# Mutating a minibinder against a halobacterial DUF7344 protein

The target is a DUF7344 domain-containing protein from Halobacteria.

Target sequence: MVTVDRAEWDEIYAALARDERRELLRYLKDVQVAQFEEVAQHLLKRENGSAEEKFDAMRIRLHHVHLPKLVETGVLTWDSHQNLVRLTTLGSQLPDELTDPSMIPSPSAGDKKQALD

Starting binder: SPEDEDELDKIMEKVIDKLVPIYLKILKAAGVSDEEAYKITFKKIEKILPKVTKAFEEYLKRR

All structures and effects on binding described here are computational predictions, not laboratory measurements.

## Step 1: E5F+I11V

In the binder's first helix, Glu5 forms a salt bridge with target Lys69 and lies near target Glu72, while Ile11 has no lasting contact. The double mutant scores below the starting design, which remains the current lead. Neither new side chain engages the target. The lost charge pair is a plausible cause, although Val11 may also contribute.

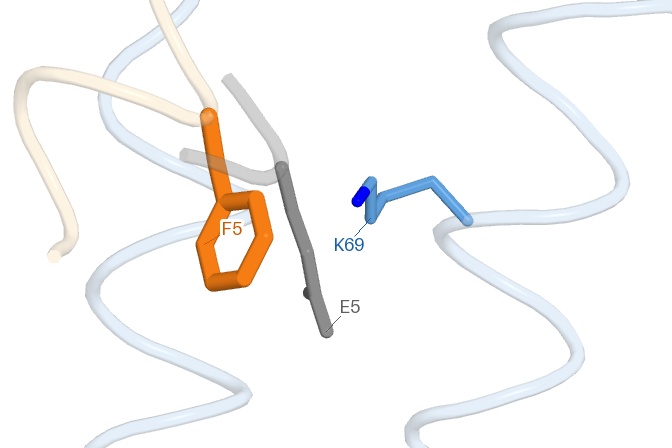
E5F beside target Lys69, with the old side chain gray, the new one orange and target residues blue. Dashes in these pictures mark polar contacts in a single prediction; a bond that most other predictions lack is treated as absent in the text.

## Step 2: E7H+Y38Q

Binder Glu7 makes no consistent contact, whereas Tyr38, on the second helix, rests against target Asp56, Arg59 and Ile60. This pair scores far below the current lead. No reliable binding arrangement emerges, perhaps because glutamine cannot replace the ring's broad packing surface, though the mutations are not separated.

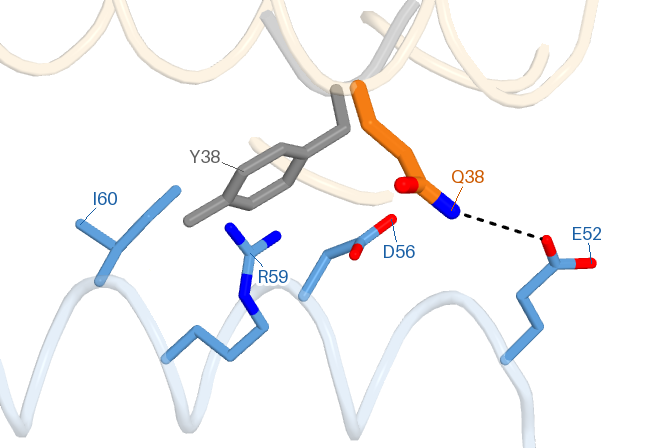
Y38Q with target Glu52, Asp56, Arg59 and Ile60.

## Step 3: E13D+I16W

Binder Glu13 pairs with target Arg18 and touches Arg61 and Val65; one turn along, Ile16 meets target Ile60 and Arg61. The result scores far below the current lead, and its placement is uncertain. A shorter acid may not reach its partner, and tryptophan may crowd the interface.

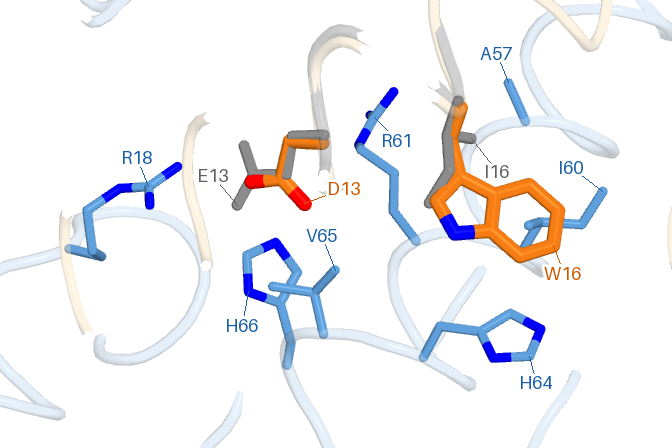
E13D+I16W overlaid on the earlier pose, near target Arg18, Ile60, Arg61 and Val65.

## Step 4: E5Q+K10F

These mutations remove the charges of binder Glu5, the partner of target Lys69, and binder Lys10, which lies against target Arg18. Together they score below the current lead. Gln5 and Phe10 only graze those residues, and binder Asp9 loses its bridge to target Arg21, suggesting a loosened charge network.

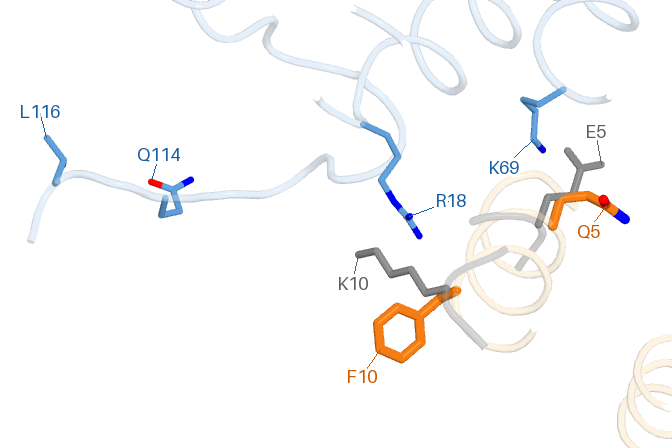
E5Q+K10F with target Arg18 and Lys69.

## Step 5: V20K

Val20, on the binder's first helix, nestles against target Ala57 and Ile60. Lysine here scores far below the current lead. The binder cannot be placed with confidence, probably because a long, charged side chain fits poorly against this nonpolar patch.

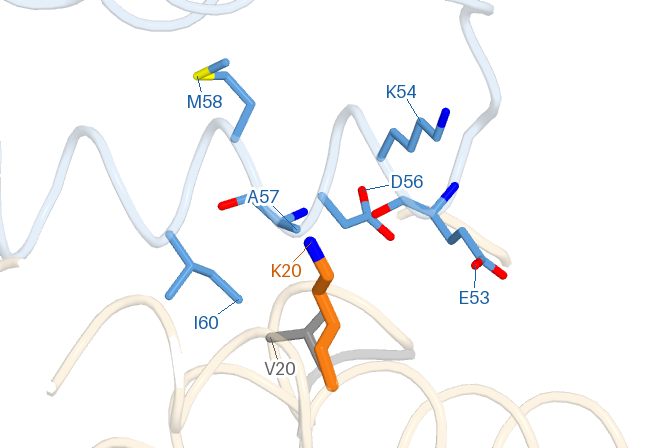
V20K superimposed on the earlier pose, near target Asp56, Ala57 and Ile60.

## Step 6: E13Y

Binder Glu13 bridges to target Arg18 but also sits near the like-charged target Glu20. With tyrosine, the design scores below the current lead. Tyr13 hydrogen-bonds to target Glu20 and Arg61, while binder Asp9 gains a bridge to target Arg18 and leaves Lys69 and Val65. The new bonds apparently do not repay the disturbance.

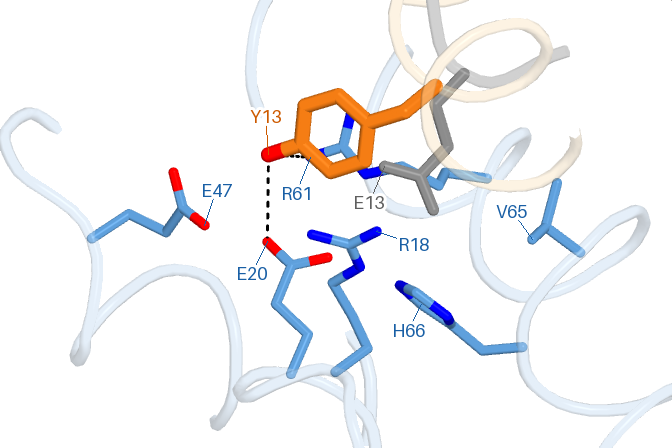
E13Y among target Arg18, Glu20, Arg61 and Val65.

## Step 7: I45M

Ile45, on the binder's second helix, contacts target Ile60. Methionine scores below the current lead. It still reaches Ile60, but binder Asp6 and Lys10 lose their contacts with target Arg18. The stiffer, branched isoleucine may seat the binder better, although the local contact does not explain the difference.

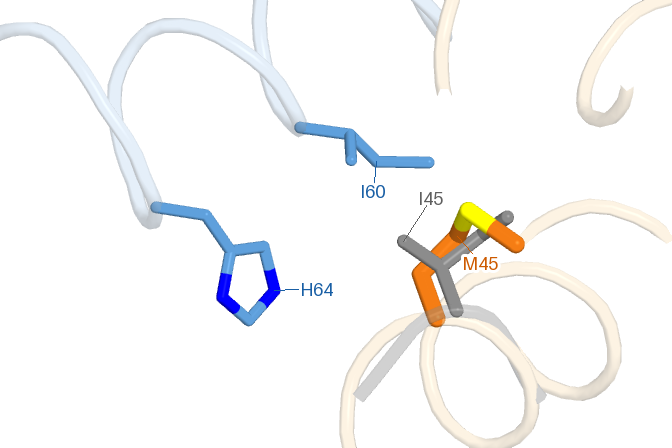
I45M beside target Ile60 and His64.

## Step 8: K10D

This mutation reverses the charge of binder Lys10, which leans on target Arg18. The variant scores below the current lead. The new aspartate does bridge to Arg18, but binder Asp9 loses target Lys69, and both Asp9 and Glu13 come away from target Val65. A local attraction seems to be bought at the expense of neighbouring contacts.

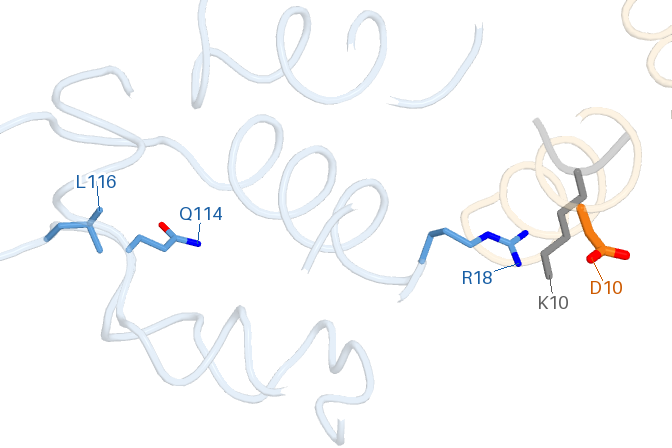
K10D with target Arg18, Gln114 and Leu116.

## Step 9: K10R+D17N

Binder Lys10 touches target Arg18, and binder Asp17 forms a salt bridge with target Arg61. The combination scores above the current lead and replaces it. Arg10 lies against Arg18 despite their like charges, Asn17 hydrogen-bonds to Arg61, and binder Glu13 gains a hydrogen bond to target His66. Arginines can stack their flat ends, which might help here, but neither mutation can be credited alone.

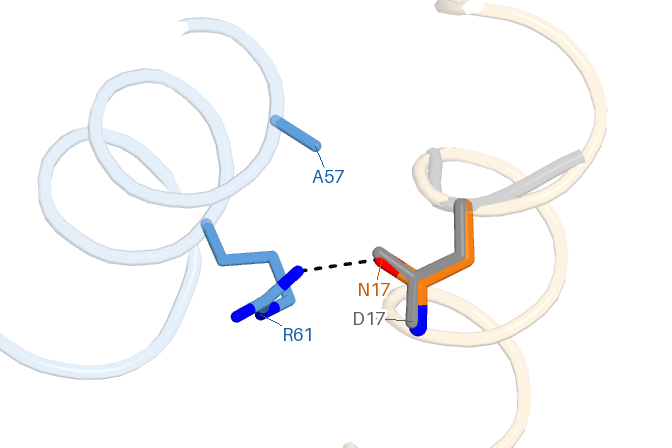
D17N with target Ala57 and Arg61.

## Step 10: F42Y

Phe42, on the binder's second helix, sits against target His63 and His64. Adding a hydroxyl gives a design that scores below the current lead. Tyr42 keeps that packing and hydrogen-bonds to His63, so the contacts leave the decline unexplained; stripping water from the hydroxyl is one possible cost.

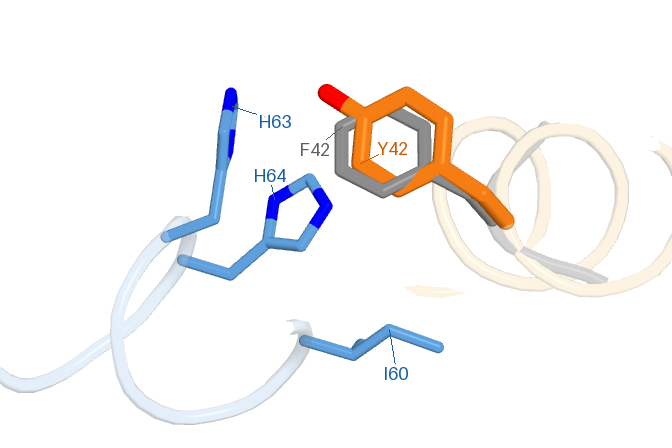
F42Y near target Ile60, His63 and His64.

## Step 11: Y38F+L49I

Binder Tyr38 covers target Asp56, Arg59 and Ile60, and binder Leu49 meets target His64. These conservative mutations score far below the current lead. Both replacements keep their partners, yet binder Asp9 and Glu13 lose target Val65, and the bond to target His66 disappears. Small changes on the second helix may alter how the first sits, with either mutation potentially responsible.

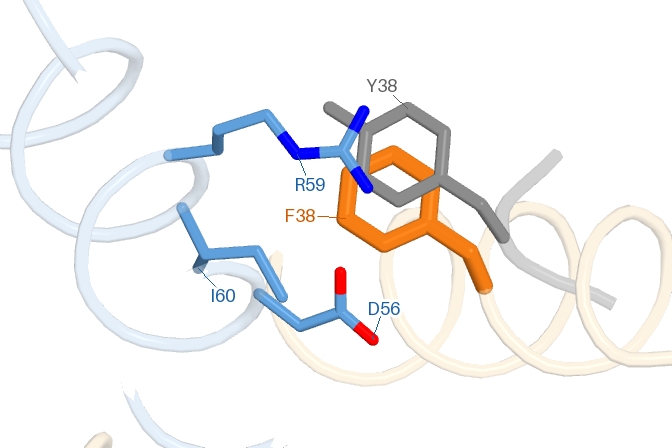
Y38F against target Asp56, Arg59 and Ile60.

## Step 12: P21K

Pro21, within the binder's first helix, only brushes target Glu53. The lysine variant scores far below the current lead and yields no dependable pose. So faint a contact hardly accounts for this; proline may instead shape the helix in a way that suits the target.

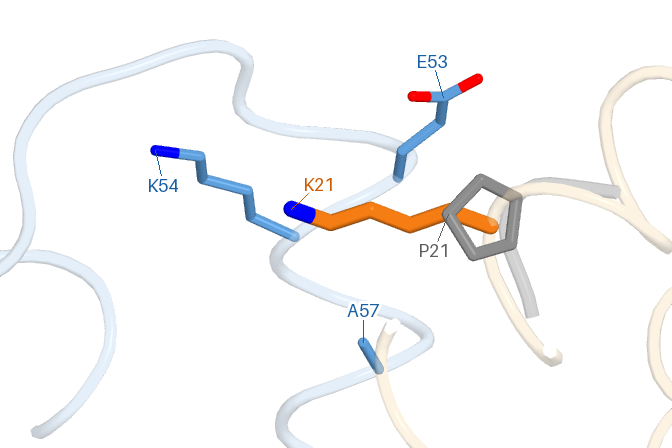
P21K laid over the earlier pose, with target Glu53, Lys54 and Ala57.

## Step 13: E5K+D9V

In the current lead, Glu5 pairs with target Lys69, while Asp9 pairs with target Arg21 and touches Val65. Replacing both acids scores far below that design. Lys5 finds target Glu72, Val9 makes only glancing contact, and the binder shifts, separating its Arg10 from target Arg18. The acids probably help hold the helix in register.

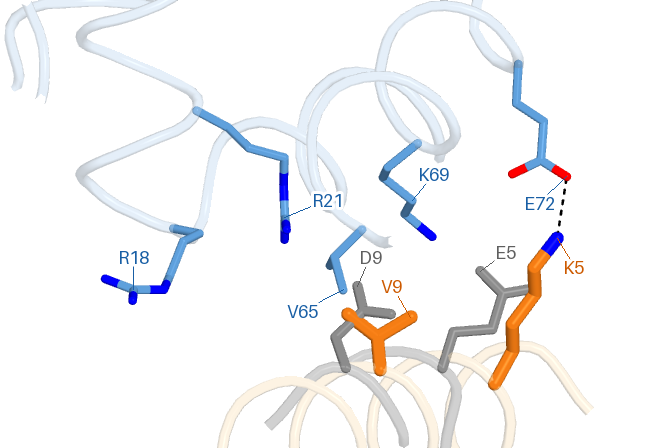
E5K+D9V with target Arg21, Val65, Lys69 and Glu72.

## Step 14: P2L+M12K

Near the binder's amino terminus, Pro2 scarcely reaches target Ala14; further along, Met12 contacts target Val65. This variant scores above the current lead, and both mutations are carried forward. Leu2 lies across target Asp10, Glu11 and Ala14, while Lys12 retains Val65, presumably through its hydrocarbon stem. The extended interface is a likely reason, though the lysine may share the credit.

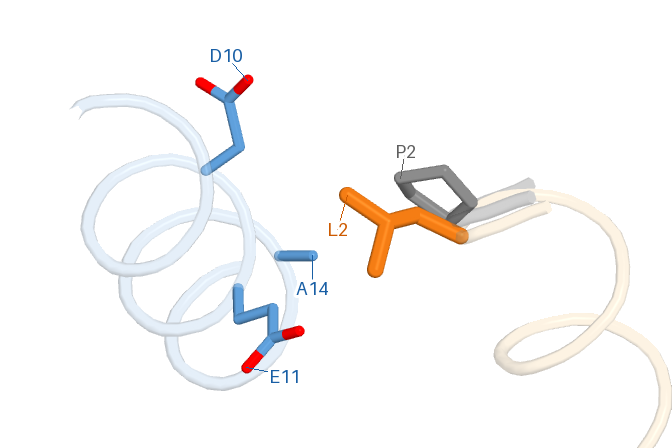
P2L with target Asp10, Glu11 and Ala14.

## Step 15: N17D+T41I

Binder Asn17 hydrogen-bonds to target Arg61, and Thr41, on the second helix, skims target Ile60. The pair scores about level with the current lead and is not kept. Asp17 restores the salt bridge to Arg61, and Ile41 remains marginal. Position 17 seems to accept either acid or amide, unless the two mutations offset each other.

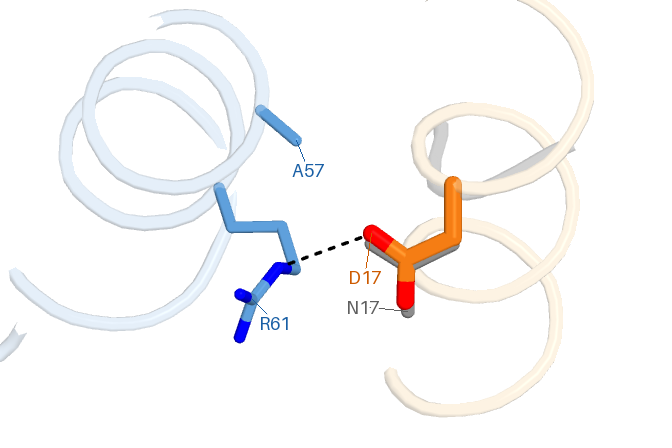
N17D beside target Ala57 and Arg61.

## Step 16: L24N

Leu24, late in the binder's first helix, lies against target Glu53 and Asp56. Asparagine scores above the current lead and is adopted. Asn24 keeps only Glu53; binder Asp34 gains contact with target Glu52, and binder Glu13 loses its bond to target His66. A small polar group plausibly suits this acidic surface better than leucine does.

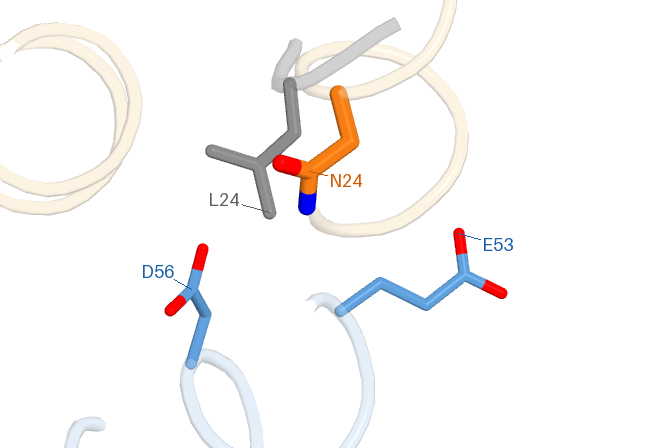
L24N with target Glu53 and Asp56.

## Step 17: E46Q

Glu46, on the binder's second helix, rests on target His64. Glutamine scores roughly even with the current lead, which stays in place. The His64 contact persists, suggesting that it does not depend on a negative charge.

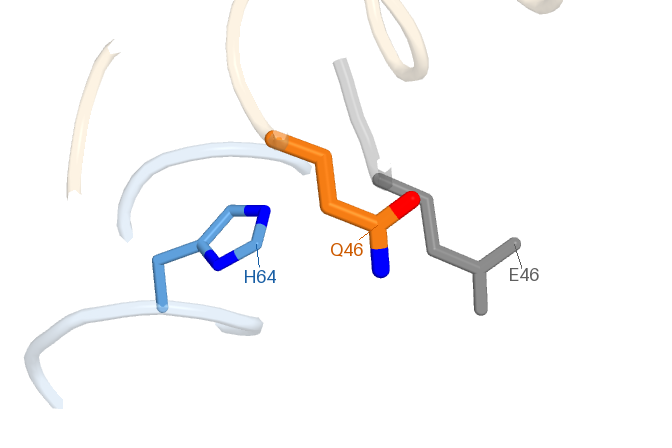
E46Q beside target His64.

## The resulting design: P2L+K10R+M12K+D17N+L24N

The best design comes from step 16. It scores far above the starting binder, and its interface is predicted with confidence.

Final sequence: SLEDEDELDRIKEKVINKLVPIYNKILKAAGVSDEEAYKITFKKIEKILPKVTKAFEEYLKRR

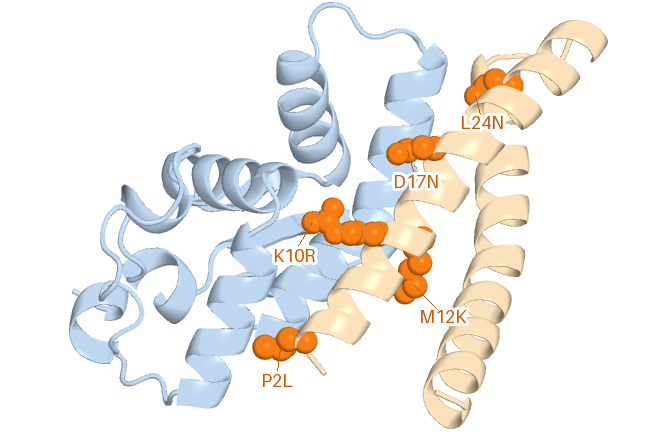
The final complex, with the target pale blue, the binder pale orange and the mutated side chains as orange spheres.

## What this target wants from a binder

The predictions favor acids at binder positions 5, 6, 9 and 13, facing target Arg18, Arg21 and Lys69, although position 6 is never varied. Beside them, they favor compact nonpolar residues around target Ala57 and Ile60, supplied by binder Ile16, Val20 and Ile45. Binder Tyr38, Phe42 and Leu49 extend this packing from target Asp56 to His64 and are best retained, as is Pro21.

Toward the edges, the predictions favor a small polar residue at binder position 24 and leucine at position 2, the latter tested only with Lys12. Binder Arg10 and Asn17 are likewise favored as a pair, while positions 17 and 46 appear to tolerate an acid or an amide.

The changes to avoid are those that strip the acidic face or put charge or bulk into the nonpolar centre. Even conservative swaps on the second helix can lower predicted binding, and an added salt bridge or hydrogen bond is no guarantee of improvement.